# Side-chain swaps in a minibinder against a bacterial Rrf2 family transcriptional regulator

The target was a bacterial Rrf2 family transcriptional regulator.

Target sequence: MKLSKSGEYALRALIFLALRYNKNKDAIVKIQEISLGERIPKKFLESILLKLKKAGILKSSRGTGGGYSLNKAPEEITLAQVIRIIDGPLAPLGCASVTAHVYCPEEKNCGLQKVMKDVRNAISGILDHYTLHDVLLRTSIANEDG

Starting binder sequence: DDELEEAYEEIAENESLSAQEIIFDIFEALMDRFGEDEDDEEDARKQERVINLFLRALDEVEEYPWDESDYEDLFREALRILQ

Structure prediction before any mutation:
Amino acid sequence: MKLSKSGEYALRALIFLALRYNKNKDAIVKIQEISLGERIPKKFLESILLKLKKAGILKSSRGTGGGYSLNKAPEEITLAQVIRIIDGPLAPLGCASVTAHVYCPEEKNCGLQKVMKDVRNAISGILDHYTLHDVLLRTSIANEDG
Amino acid sequence: DDELEEAYEEIAENESLSAQEIIFDIFEALMDRFGEDEDDEEDARKQERVINLFLRALDEVEEYPWDESDYEDLFREALRILQ
């Protein structure tokens, strides 16, 4: 499985927002602040953050003090959820995808499909268990442990 | 549009820029020229198409090296969308 630039930018933006959320649960962050901090062009962020808002991950506020904030705690947002919102299904082959299953004429007898279904389940199992909070914890532990 | 064409050529020929930097700079040049009417639904749709085109280009340069014809194809397709 390959993480697209859109997926990468989405996760980087969400981690930026999660750091602010942990300091102040009411934190509102302007797009320009994320753009400068993560070095992501603002118009790309506008597109990506809107998708995350429509999916219920973010909320937005208007006005001079407006911006984006998390609509859920970082512990409630898994990496798999974000990737599915941005890039769609996680399967390496379409015929093994649970959410965007493509009919394979050899499906009943396809050994490759069975193997790739196991791959999809393993990937989903890992990514469904890691949250934005877990990413922040692993960063803190790594910085403290040599 | 002679100014935009000149800007594109200066960006695409700059040997100091990485592929990602070239793609970012082309995008910014196009948005500077065409990105003024945010209330127009058609312009917003065109910009979204160009944003997605450029995000795909960023994915591609991680897969294989781009040459001058790849940057020109990107620029021309984006221009066709925005005009």

All structures and effects on binding described here were computed, not measured in a laboratory.

## 1. D59A+E62Q

On the binder's third helix, D59 lay against target S4 and K5 and hydrogen-bonded to the K5 backbone. Binder E62 formed a salt bridge with that lysine, close to the target's like-charged E8. When D59A+E62Q was introduced, predicted affinity fell sharply. No reliable pose emerged, perhaps because both negative charges beside the lysine were gone.

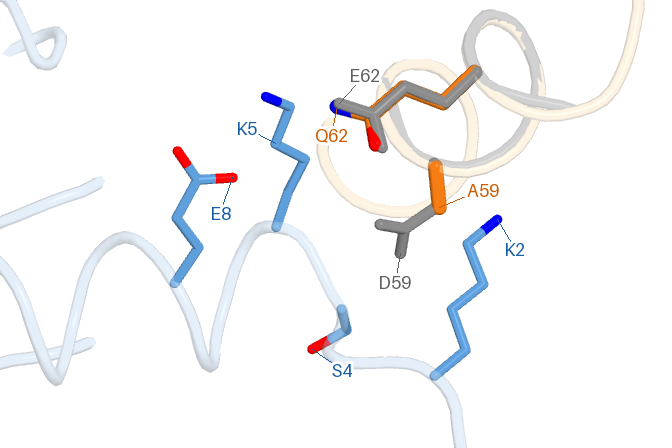
D59A+E62Q overlaid on the parent's pose, with old side chains gray, new ones orange and target K2, S4, K5 and E8 blue. Each close-up shows one of several predicted models, with close polar atoms joined by dashes; the discussion ignores those that don't recur across predictions.

## 2. Q20Y

Q20, on the binder's second helix, only grazed target K5. The expectation was that Q20Y weakened binding. The candidate could not be placed with confidence, and so slight an original contact did not explain the loss.

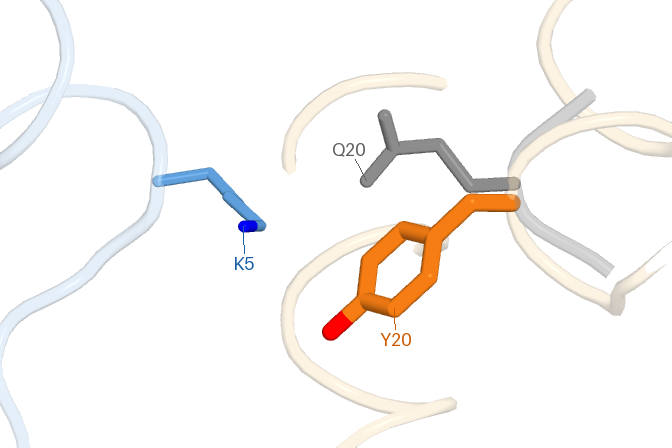
Q20Y beside target K5.

## 3. E62N

This swap replaced the binder glutamate paired with target K5. The E62N candidate's modelled grip was looser than the parent's. Its pose was uncertain, but a shorter, neutral asparagine could not keep the salt bridge, which probably mattered.

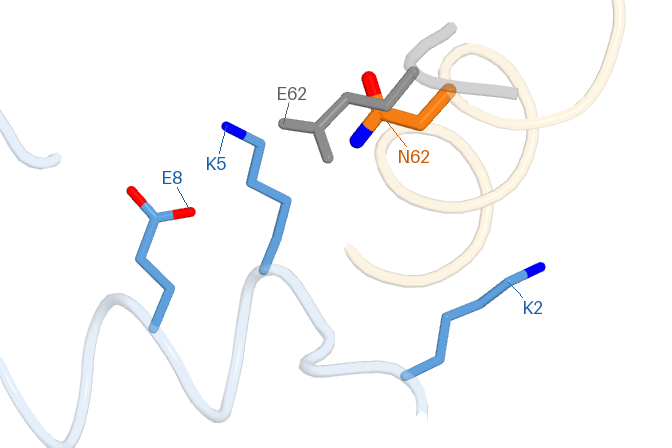
E62N near target K2, K5 and E8.

## 4. I51R+L58I+E63D

Along the binder's third helix, I51 touched target K43 and F44, L58 touched target K5 and F44, and E63 paired with target K2. Together the swaps were predicted to make a far looser binder. No dependable pose resulted. Arginine beside a lysine and an aromatic ring was a plausible cause, though not an isolated one.

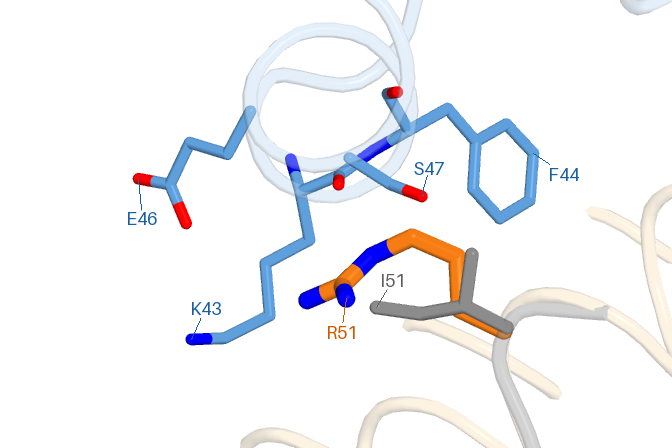
I51R overlaid on the parent's pose, near target K43, F44, E46 and S47.

## 5. I51N+D59Y+E63D

Binder I51 rested on target K43 and F44, while D59 bonded to the target's K5 backbone and E63 to its K2 side chain. With these swaps, computed affinity dropped steeply. The binding mode was unresolved; lost nonpolar packing or a bulky tyrosine against the backbone might have been responsible.

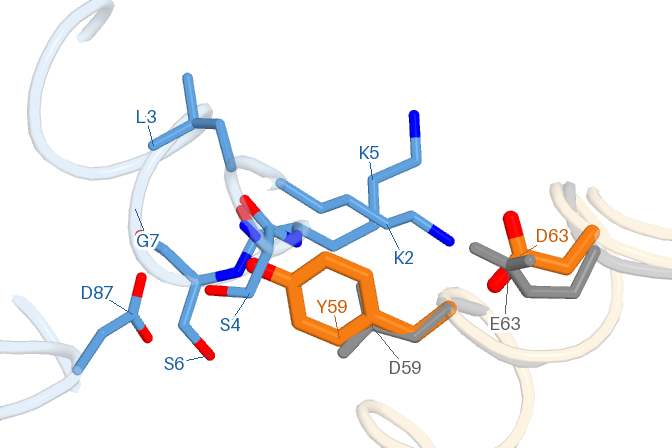
D59Y+E63D overlaid on the parent's pose, near target K2, S4, K5 and S6.

## 6. F27Y+L55V+D59S

Binder F27 met target K43 and F44, L55 met target Y9 and F44, and D59 met target S4 and K5. The combination was expected to weaken binding greatly. No convincing complex was obtained, possibly because valine and serine were too short to reach those partners.

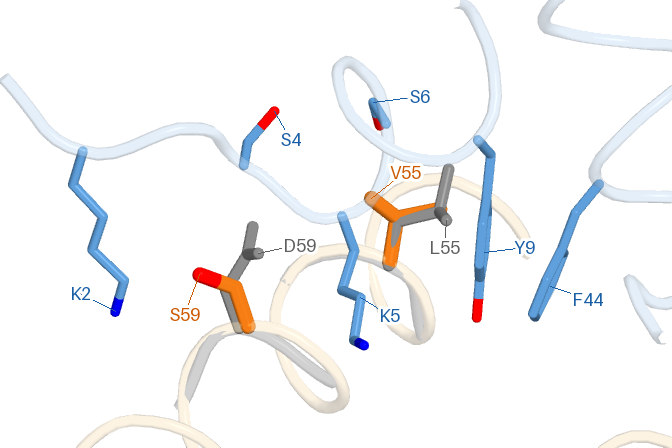
L55V+D59S overlaid on the parent's pose, near target S4, K5, Y9 and F44.

## 7. F24N+L55F

F24, on the binder's second helix, covered target P41 and F44, while L55 lay against target Y9 and F44. This candidate's predicted grip was tighter, and it became the parent.

Binder N24 still touched target P41 and now hydrogen-bonded to Y9, and binder F55 spread across target K5, S6, Y9, F44 and I48. Elsewhere on the binder, F27 and E28 reached target P41, and Q20 hydrogen-bonded to target K5, against which D59 and E62 no longer packed. The larger ring plausibly filled the nonpolar surface better while the amide satisfied the tyrosine hydroxyl.

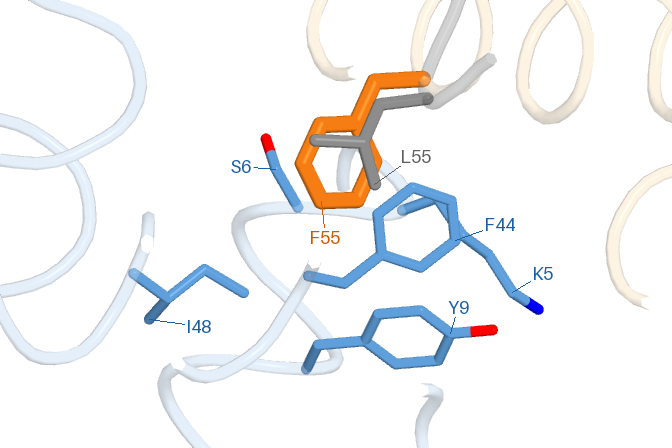
L55F among target K5, S6, Y9, F44 and I48.

## 8. M31Q+I51E+D59N

In the new parent, M31 leaned on target K43, I51 on target F44 and S47, and D59 held the target's K5 backbone. The swaps were predicted to yield a much looser binder. Its placement was unreliable. Polar groups replacing nonpolar ones, or the lost aspartate charge, could have accounted for this.

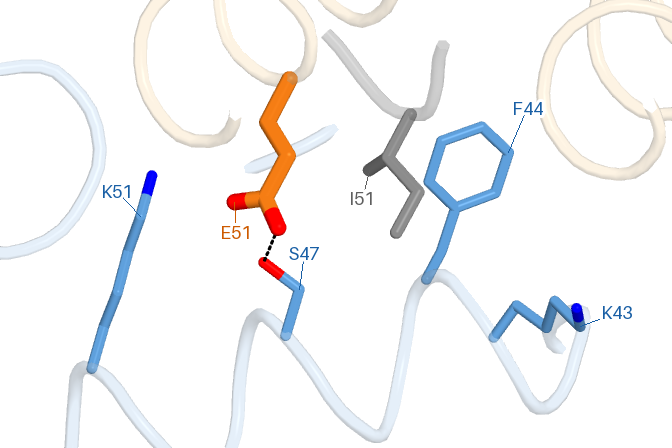
I51E near target K43, F44, S47 and K51.

## 9. D40S+E60R+E63D

Binder D40, in a loop, and E60, on the third helix, had no lasting target contact, whereas E63 packed and paired with target K2. When the swaps were made, predicted affinity rose, and all were carried forward.

Binder D63 kept the salt bridge without the packing, D59 gained a backbone hydrogen bond to target K2, and Q47 lost its bond to target K43. The shorter acid may have positioned the lysine better, but no swap could be credited alone.

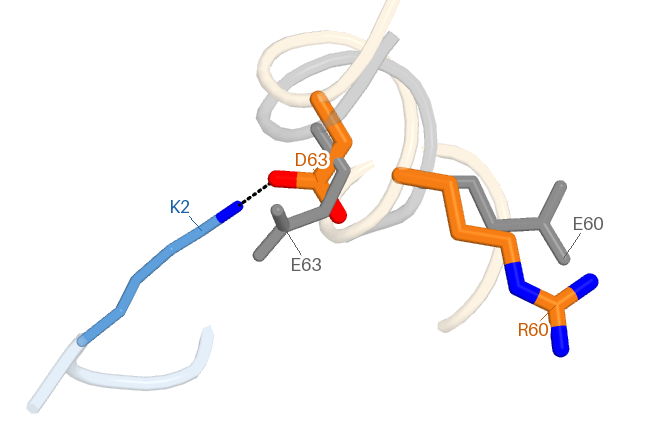
E60R+E63D with target K2.

## 10. F27M+E48T+I51V

Binder F27 spanned target P41, K43 and F44, E48 hydrogen-bonded to target S47, and I51 touched target F44 and S47. The prediction was that these swaps weakened binding severely.

Binder M27 retained only target F44, T48 had no steady partner, and V51 touched target K43 and F44. Reduced coverage of this target helix probably outweighed the regained contacts of binder Q47 with target K43 and binder F55 with target K5.

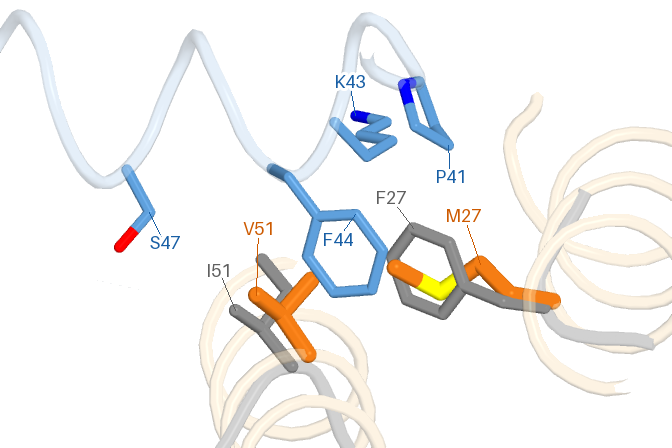
F27M+I51V against target P41, K43, F44 and S47.

## 11. Q20R+D59A

Binder Q20 hydrogen-bonded to target K5, and D59 engaged target K2, S4 and K5. The candidate's computed grip was far looser than before. No trustworthy pose was found. Arginine may have repelled the target's K5, and alanine could not accept a side-chain hydrogen bond from its backbone.

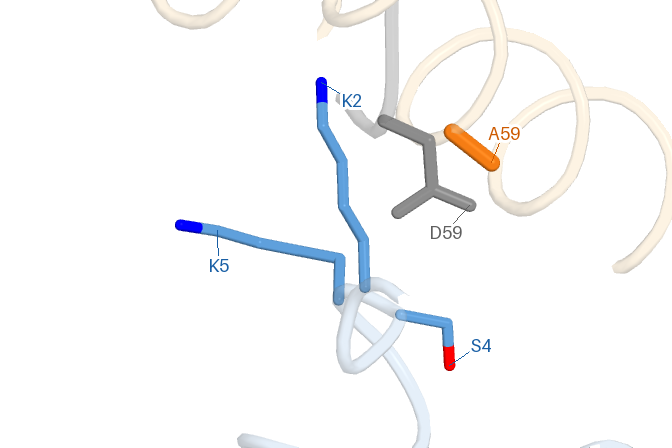
D59A beside target K2, S4 and K5.

## 12. Q20E+L58Y

Binder Q20 bonded to target K5, while L58 nestled against target K5 and F44. Relative to the parent, Q20E+L58Y was predicted to be a far looser binder. Without a settled pose, this candidate alone could not distinguish the effect of added charge from that of added bulk.

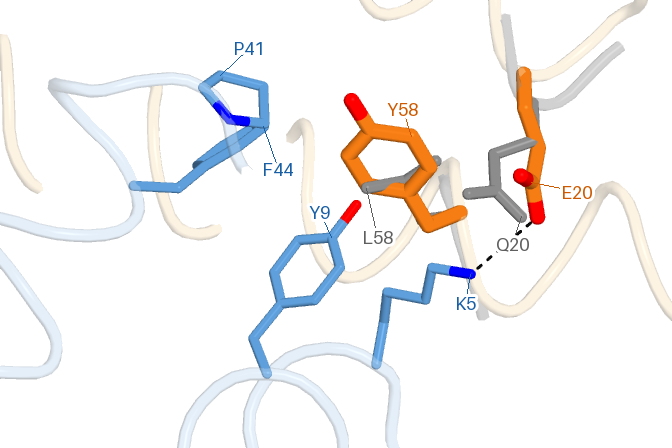
Q20E+L58Y near target K5, Y9, P41 and F44.

## 13. N24F

This swap restored the starting residue where binder N24 bonded to target Y9 and touched P41. With N24F, modelled affinity fell sharply.

The ring lay against target Y9, P41 and F44, but the hydrogen bond was gone. Binder I51 also reached target K43, and E48 lost its bond to target S47. A polar partner for the tyrosine thus appeared more valuable here than extra nonpolar contact.

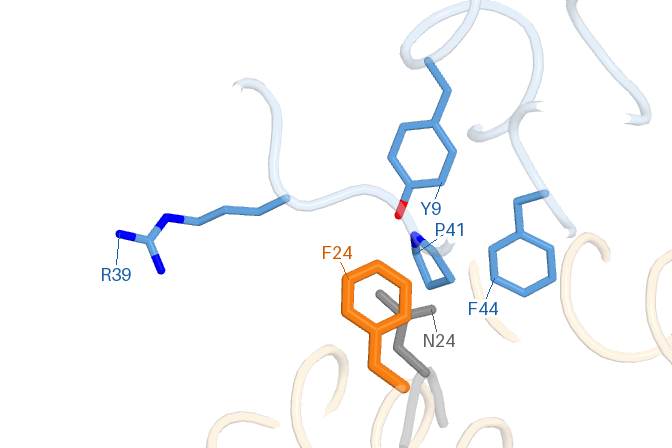
N24F among target Y9, R39, P41 and F44.

## 14. F54Y

F54, on the binder's third helix, rested against target F44. F54Y was expected to weaken binding greatly.

The new tyrosine hydrogen-bonded to target Y9 and touched Y9, P41 and F44. However, binder F27 lost target P41 and K43, and binder E48 lost target S47, although F55 regained target K5. The added hydroxyl may have won its bond by displacing neighbouring packing.

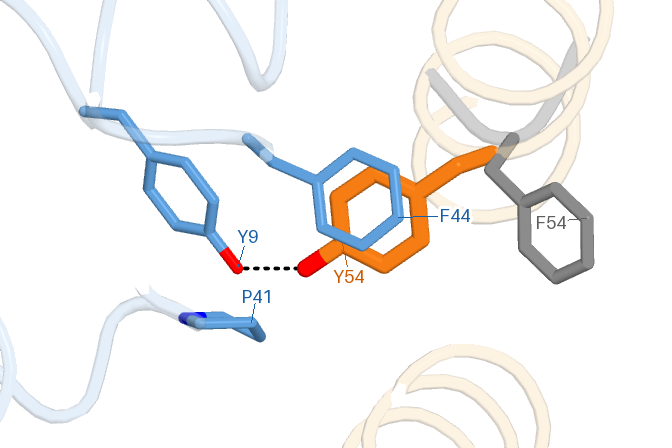
F54Y beside target Y9, P41 and F44.

## 15. Q20E

Binder Q20, hydrogen-bonded to target K5, was now changed to glutamate alone. The candidate's predicted grip was tighter, and it became the parent.

Binder E20 packed against target K5, formed a salt bridge with it and hydrogen-bonded to target Y9, while binder E48 lost its bond to target S47. A carboxylate apparently suited both the lysine's charge and the tyrosine's hydroxyl. This pointed to L58Y as the liability in candidate 12.

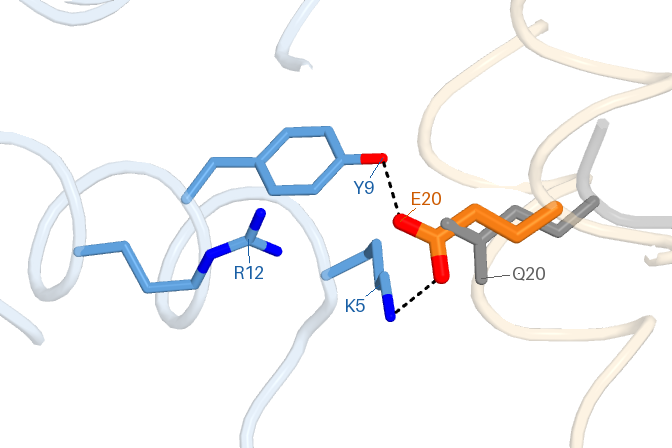
Q20E near target K5, Y9 and R12.

## 16. Q47K+Y71F

Binder Q47 only brushed target K43, and Y71, on the binder's fourth helix, had no stable target contact. The pair was predicted to make a much looser binder. Neither new residue engaged the target steadily, so the contacts did not explain the result, although repulsion between lysines was conceivable.

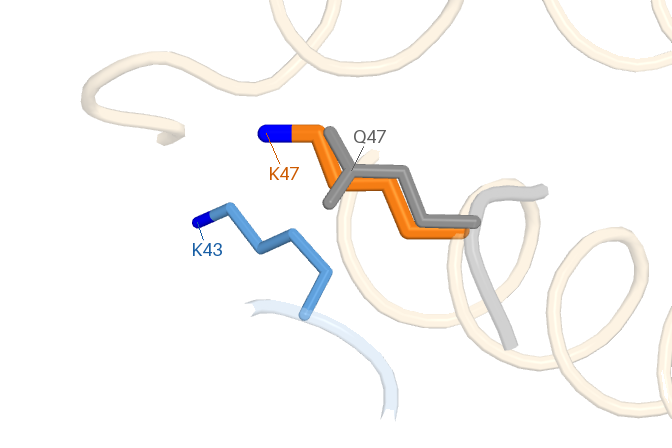
Q47K near target K43.

## 17. E9R+F34Y+Q47K

Binder E9 and F34, on the first and second helices, lacked persistent target contacts, and Q47 skimmed target K43. When these swaps were introduced, predicted affinity fell. None of the new residues found a steady partner, and binder D59 lost its backbone bond to target K2. Q47K, shared with the previous candidate, was a suspect but was never tested alone.

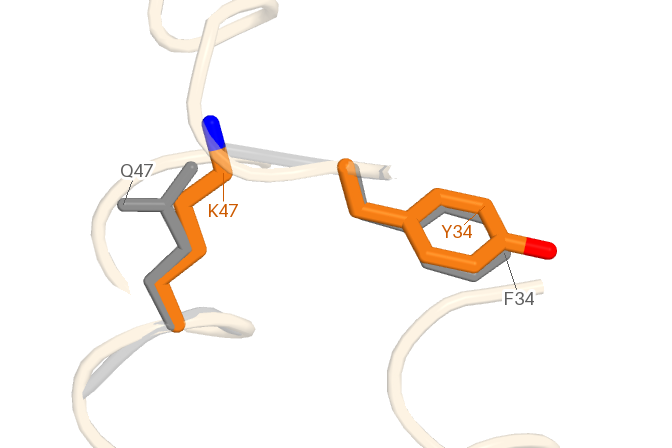
F34Y+Q47K with the parent overlaid on the new pose and no target residue close enough to draw.

## The resulting design

Candidate 15 was the best overall, carrying Q20E+F24N+D40S+L55F+E60R+E63D. It was predicted to bind far better than the starting design, with a confidently modelled interface.

Final binder sequence: DDELEEAYEEIAENESLSAEEIINDIFEALMDRFGEDEDSEEDARKQERVINLFFRALDRVEDYPWDESDYEDLFREALRILQ

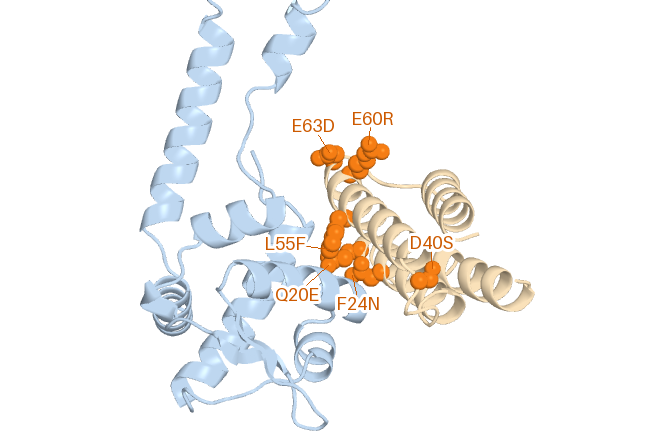
The final complex, with the target pale blue, the binder pale orange and side chains differing from the start as orange spheres.

The predictions favored a nonpolar core around target F44, built from binder F27, I51, F54, F55 and L58, with M31 against target K43. Beside it, they favored hydrogen-bonding partners for target Y9: a small amide at binder position 24 and a glutamate at position 20 that also paired with target K5. Acidic binder residues D59, E62 and D63 held the target's N-terminal stretch around K2 and K5.

The predictions disfavored tyrosine at binder positions 20, 54 and probably 58, phenylalanine at 24, and asparagine in place of the acid at 62. Every candidate that replaced binder F27, I51 or D59, or put lysine at 47, also had weaker predicted binding, although those swaps were only ever tried alongside others.